Q: The target is a RusA family crossover junction endodeoxyribonuclease: MTHRFTLPLCVILKRKTKKDVRLSVNLNTFRAMHHRTYTEAKIEYARVMREQLDKFDPLMGQMHIHYDYYAAMNNNPDLDNFVGAAKKYFQDAMVKSGFIEDDNVNFIVSNSEKYCGIDRKNPRIEVTIKELTA

The starting minibinder is: SNLSEEERKEILEKNYQNIFRLLMRLLNGPEGEDEEFLPQLSEVNKKVSGDVAKQSNEKVEIIKEVRKKGSEKERKELRSQIHDFVMSLIRAL

The two are predicted to dock like this:
């Protein structure tokens, strides 16, 4: 069975009395984040991803995760900047939602990524998971 | 009933997988989501043996303690215990 997911390139934190906070999914934003904001962002990312993750039974074994990056514009930094941040959010979301036990090497044994060009109308990361255990 | 033994095992396996998913959400998510997930766990627990439901509920109580006061190591250990609990049930099918 092939597991496919579409990852957003931003997280939006709703505020009751203030303007919503928009957080880009990249390493520069990740490294600048206050720890409480990062905690809140992980919770919201997991909430957003839950509908897609709930389409499948939990994965109890080992896996390979492939990331296809579709950029918003022709000024993007390297692939690691965007996919690296997305891995952190998506792997955390899988654990938080109960899709996997943990995101260490006992479960996620390998990953791969590819730059797939520009899609201005729908910038995103497409994930494909391949289960490795029998 | 019209269900084969293999179909019954598949249904029970899905119930155990749902227990795994829900216990993990209770452990890893914010406490405000308990009002959404605790009723779902209660419904899944009705579809398994009384002993399994009892063990599931005991895990919930441990989760509440670890979630509030536990270290990252204790959280990781509990996630492994939940996984082992559910896998032991699936393997016994």
């Amino acid at each position: 069975m092939t597991h496919r997911f579409t990852l957003p390139l931003c997280v939006i934190l709703k505020r009751k009395t203030k303007k919503d906070v928009r957080l880009s999914v990249n390493l520069n934003t990740f490294r600048a984040m206050h720890h409480r904001t990062y905690t809140e962002a992980k919770i919201e990312y997991a909430r957003v991803m839950r509908e897609q993750l709930d389409k499948f039974d939990p994965l109890m074994g080992q896996m390979h995760i492939h990331y296809d990056y579709y950029a918003a514009m022709n000024n993007n930094p390297d692939l690691d900047n965007f996919v690296g941040a997305a891995k952190k959010y998506f792997q955390d979301a899988m654990v938080k939602s109960g899709f996997i036990e943990d995101d260490n090497v006992n479960f996620i044994v390998s990953n791969s990524e590819k730059y797939c060009g520009i899609d201005r109308k729908n910038p995103r990361i497409e994930v494909t998971i391949k289960e490795l255990t029998a | 009933s019209n269900l084969s033994e293999e179909e019954r095992k598949e249904i029970l396996e899905k119930n155990y997988q749902n227990i795994f998913r829900l216990l993990m959400r209770l452990l890893n998510g914010p406490e405000g989501e308990d009002e959404e997930f605790l009723p779902q766990l209660s419904e899944v627990n009705k579809k398994v043996s009384g002993d399994v439901a009892k063990q599931s509920n005991e895990k919930v109580e441990i989760i509440k303690e670890v979630r509030k006061k536990g270290s990252e190591k204790e959280r990781k250990e509990l996630r492994s215990q939940i996984h082992d609990f559910v896998m032991s049930l699936i393997r016994a099918l």

Where do they meet?

A: Binder helices 1 and 4 cover target loops bearing the nonpolar P58, M60 and I100, flanked by acidic D54, D57, E101 and D102. Binder helix 2 meets target R50. All structures and binding changes here are a computer model's predictions, not measurements.

Q: Is binding lost with R25Q and D34M in the binder?

A: Yes, predicted binding declines sharply. Binder R25 forms a salt bridge with target D54 and a hydrogen bond to target S97's backbone, while binder D34 has no steady partner. The mutant cannot be placed reliably. Losing arginine's bonds is a plausible cause, though neither replacement is isolated.

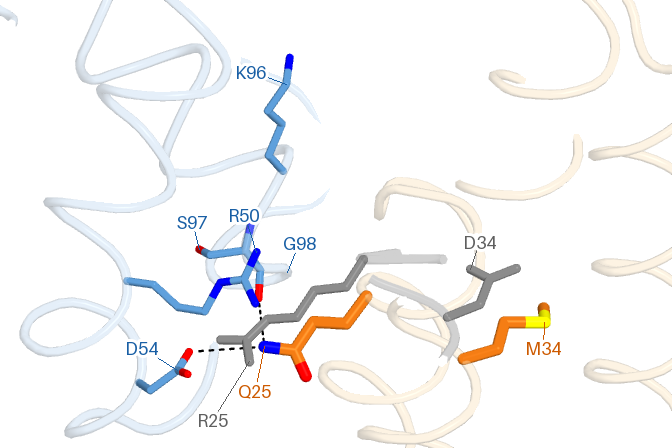
R25Q and D34M are shown with old side chains gray, new ones orange, and target residues including R50, D54 and S97 blue. In every panel, a dashed line is a polar contact in that particular model; the description keeps to bonds found in a majority of the models.

Q: Were the binder to carry Q17L and D51E, how would it fare against the starting design?

A: Likely better, so both carry forward. Binder Q17 rests against target D57 and P58; leucine keeps these and adds M60, a suitably greasy partner. Binder R79 and S80 also gain contacts with target E101. Binder position 51 has no steady contact either way, but the credit belongs to the pair.

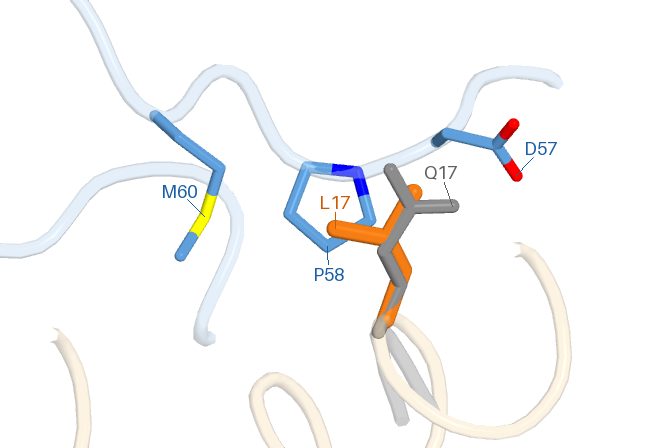
Q17L is shown with target D57, P58 and M60.

Q: Is F20H an upgrade on that design?

A: No, a large predicted downgrade. Binder F20 lies against target P58, M60, I100 and E101, whereas histidine keeps only M60. The smaller, more polar ring seems a poor match for this largely nonpolar patch.

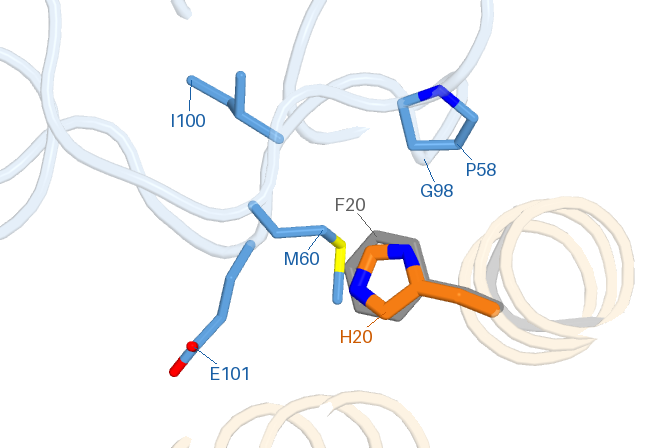
F20H is shown with target P58, M60, I100 and E101.

Q: Does the H83V mutant bind more tightly or more loosely than the best design so far?

A: Much more loosely, by prediction. Binder H83 touches target M60 and E101 and hydrogen-bonds to M60's backbone. Valine retains only E101. Its short side chain cannot form that bond, which probably contributes.

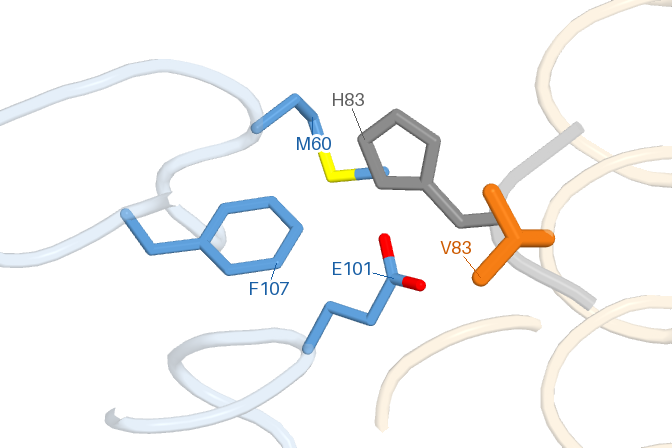
H83V is shown with target M60, E101 and F107.

Q: Is binding lost with E33D?

A: No, predicted binding is preserved, though the replacement is not kept. The shorter aspartate gives up binder E33's salt bridge to target R50. That bridge appears dispensable, perhaps because binder E36 also pairs with R50.

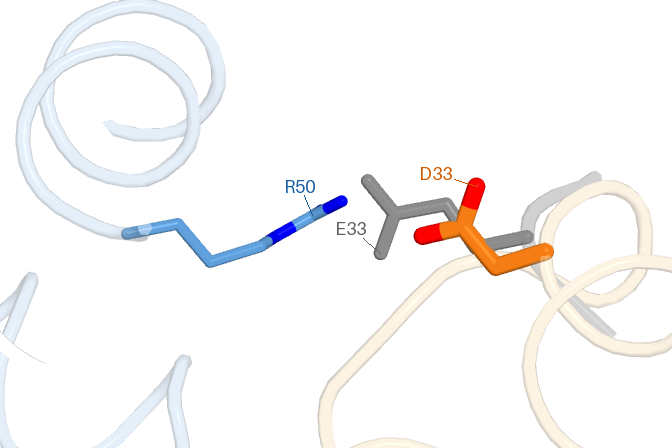
E33D is shown with target R50.

Q: Were the binder to carry R21Y, how would it fare?

A: Likely far worse than the best design so far. Binder R21 pairs with target D54, hydrogen-bonds to F56's backbone and touches P58 and G98. Tyrosine leans on target D54, S97 and G98 without either bond, and binder R25 loses its own bonds to D54 and S97. A neutral ring apparently cannot sustain this polar network.

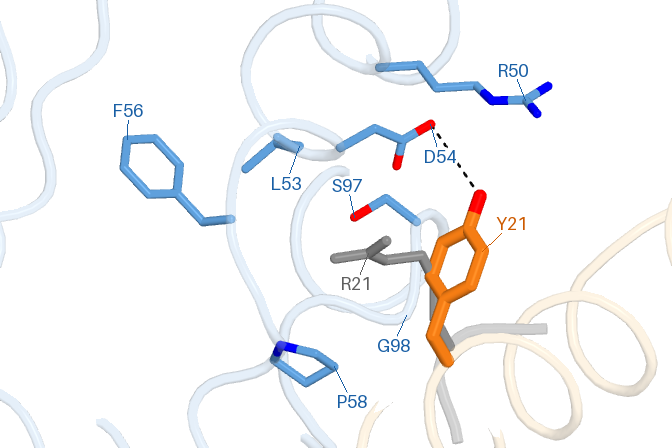
R21Y is shown with target D54, F56, P58, S97 and G98.

Q: Is F20H with M24Y an upgrade?

A: No, a steep computed downgrade. Tyrosine touches target G98 and E101, as methionine does. Histidine gains a hydrogen bond to target G98's backbone but again lets go of P58, I100 and E101. F20H alone also fares badly, and tyrosine offers no evident rescue.

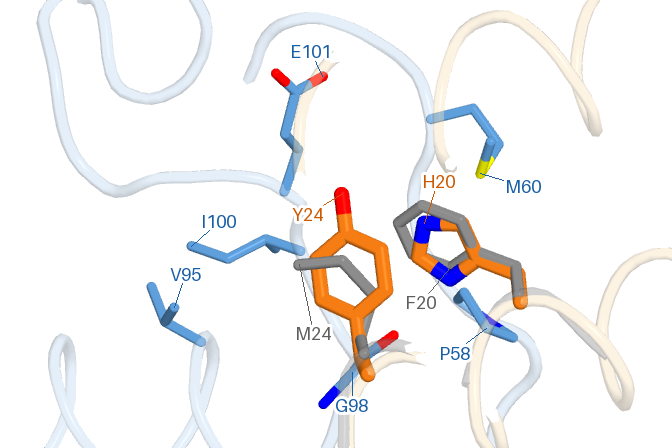
F20H and M24Y are shown with target P58, M60, G98 and E101.

Q: Do R21W and V86N together tighten or loosen binding?

A: They are expected to loosen it greatly. Binder R21 bonds to target D54 and F56, and binder V86 touches target M60. The replacements remove a charge and make a nonpolar contact residue polar, but no trustworthy arrangement emerges to show the consequences.

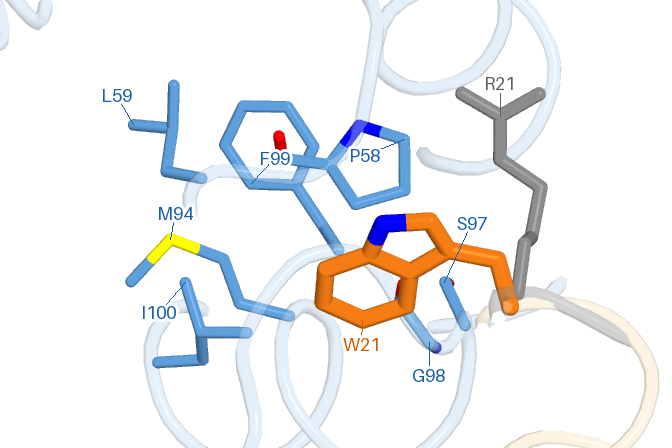
R21W is overlaid on the earlier design's pose, with target P58, L59, M94 and F99.

Q: Is binding lost with F20W and M87L?

A: Yes, modelled binding falls steeply. Tryptophan keeps target P58, M60 and E101 but misses I100, while leucine loses binder M87's contact with M60. Hydrogen bonds from binder R79, S80 and H83 also disappear. The bulkier ring may displace helix 4, though either replacement could be responsible.

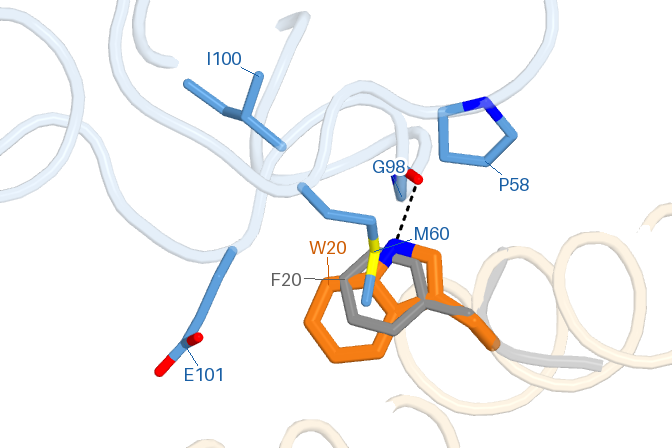
F20W is shown with target P58, M60, I100 and E101.

Q: How would the binder fare with L17E?

A: Likely on par with the best design so far, which stays. However, it docks differently. Leucine touches target D57, P58 and M60, whereas glutamate forms salt bridges with target K42 and K96, touches T39 and sits near the like-charged D92. The tie therefore says little about whether glutamate suits the original site.

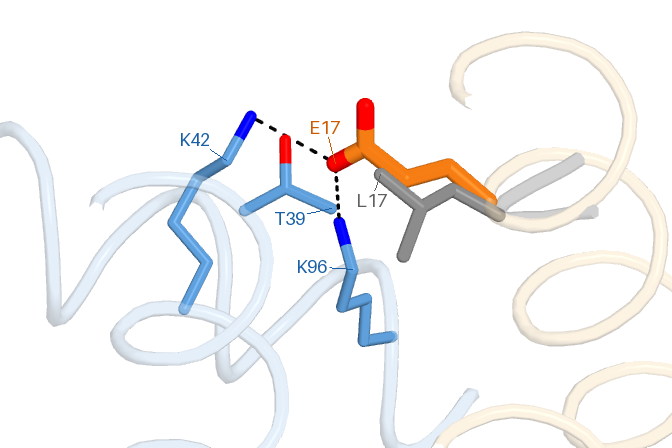
L17E is shown with the old binder overlaid on the new pose, beside target T39, K42 and K96.

Q: Is F20S with F37D an upgrade?

A: No, a predicted downgrade. Serine only grazes target M60, abandoning the rest of phenylalanine's patch. Aspartate loses binder F37's contact with target R50 and forms no steady salt bridge, despite the opposite charge. Losing either ring could matter.

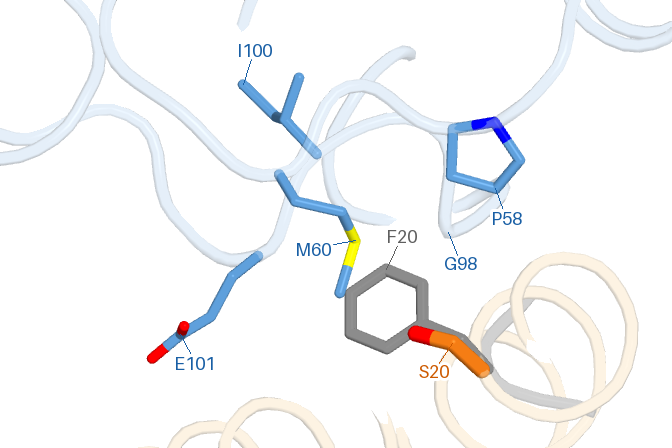
F20S is shown with target P58, M60, I100 and E101.

Q: Does the mutant with E33Q and K76R bind more tightly or more loosely?

A: More loosely, the model predicts. Glutamine loses the salt bridge to target R50. Binder K76 brushes target D102, and arginine brushes both E101 and D102. Since E33D loses the same bridge harmlessly, these contacts don't explain the decline.

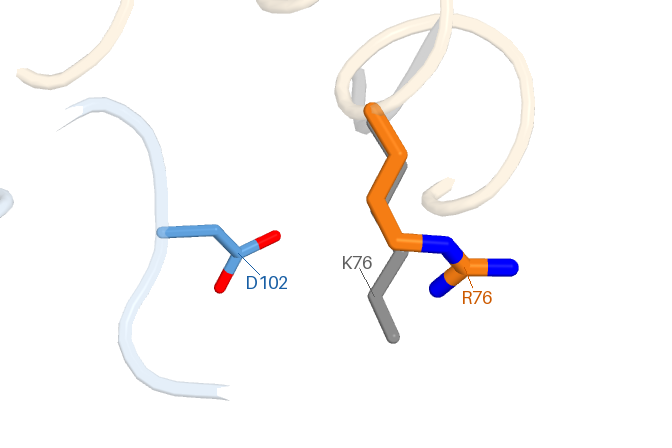
K76R is shown with target D102.

Q: Is binding lost with R21W alone?

A: Yes, predicted binding drops sharply, even without V86N, and again the complex has no dependable structure. Tryptophan cannot reproduce arginine's salt bridge to target D54. As with tyrosine, the result suggests that this position needs a flexible, positive hydrogen-bond donor.

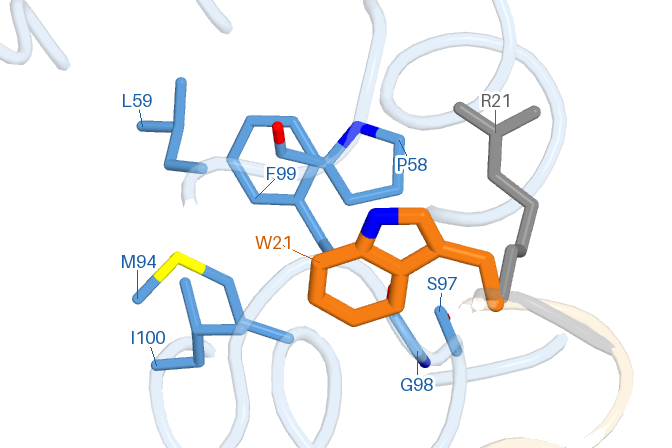
R21W is overlaid on the earlier design's pose, with target P58, S97, G98 and I100.

Q: Were the binder to carry F20S and R79V, how would it fare?

A: Likely far worse than the best design so far. Serine again just skims target M60. Valine still touches target E101 but loses binder R79's hydrogen bond to that backbone and its salt bridge with target D102. Binder S80 and H83 lose hydrogen bonds too, so both helices probably grip less well.

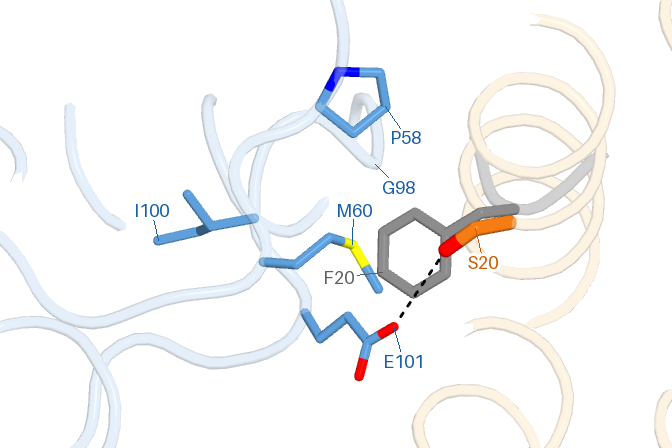
F20S is shown with target P58, M60, G98 and I100.

Q: Is G29L an upgrade?

A: Yes, a predicted upgrade, and it carries forward. Binder G29, in the loop after helix 1, has no steady contact. Leucine reaches target K96, plausibly lying along the lysine's hydrocarbon stem. The gain comes even though binder R79 and S80 lose contacts with target E101.

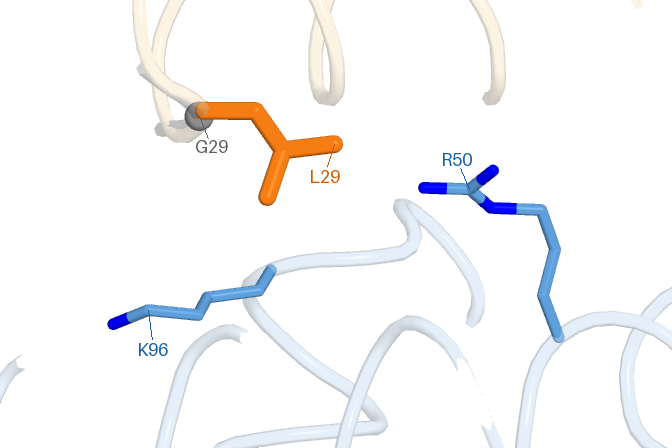
G29L is shown with target R50 and K96.

Q: Do N28M and L29G make that design bind more tightly or more loosely?

A: Neither; it is expected to bind about as well, and the pair is not kept. Glycine gives up leucine's contact with target K96. Methionine still touches K96 and trades binder N28's hydrogen bond to target V95's backbone for packing against V95. This may offset the lost leucine, as may binder R79's renewed contacts with target E101.

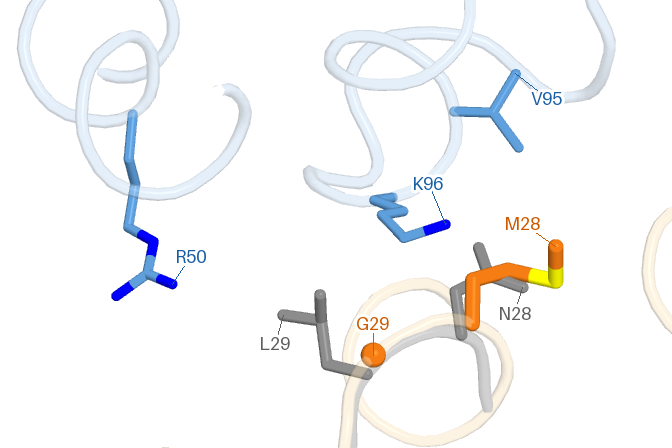
N28M and L29G are shown with target R50, V95 and K96.

Q: Which design is best overall?

A: The one carrying Q17L, D51E and G29L, predicted to bind far better than the start, with a confidently modelled interface: SNLSEEERKEILEKNYLNIFRLLMRLLNLPEGEDEEFLPQLSEVNKKVSGEVAKQSNEKVEIIKEVRKKGSEKERKELRSQIHDFVMSLIRAL

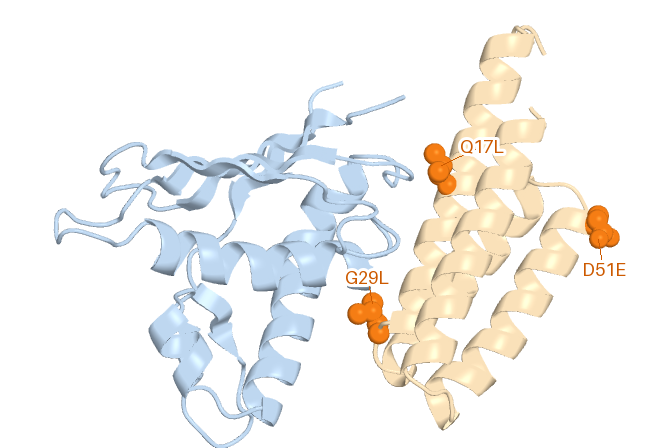
The final complex shows the target in pale blue, the binder in pale orange, and Q17L, D51E and G29L as orange spheres.

Q: What does this target want from a binder?

A: The predictions favor phenylalanine at binder position 20 against target P58, M60 and I100, arginine at 21 for target D54 and F56's backbone, and histidine at 83 for target M60's backbone. Binder R25 probably supports this core, though it changes only in a double mutant.

At the edges, they favor leucine at binder position 29 beside target K96, and probably at 17 beside target M60. Binder E33's salt bridge looks optional.

They disfavor tyrosine or tryptophan at binder position 21, valine at 83 and histidine at 20. Serine and tryptophan at 20 also look worth avoiding, although each appears only alongside another replacement.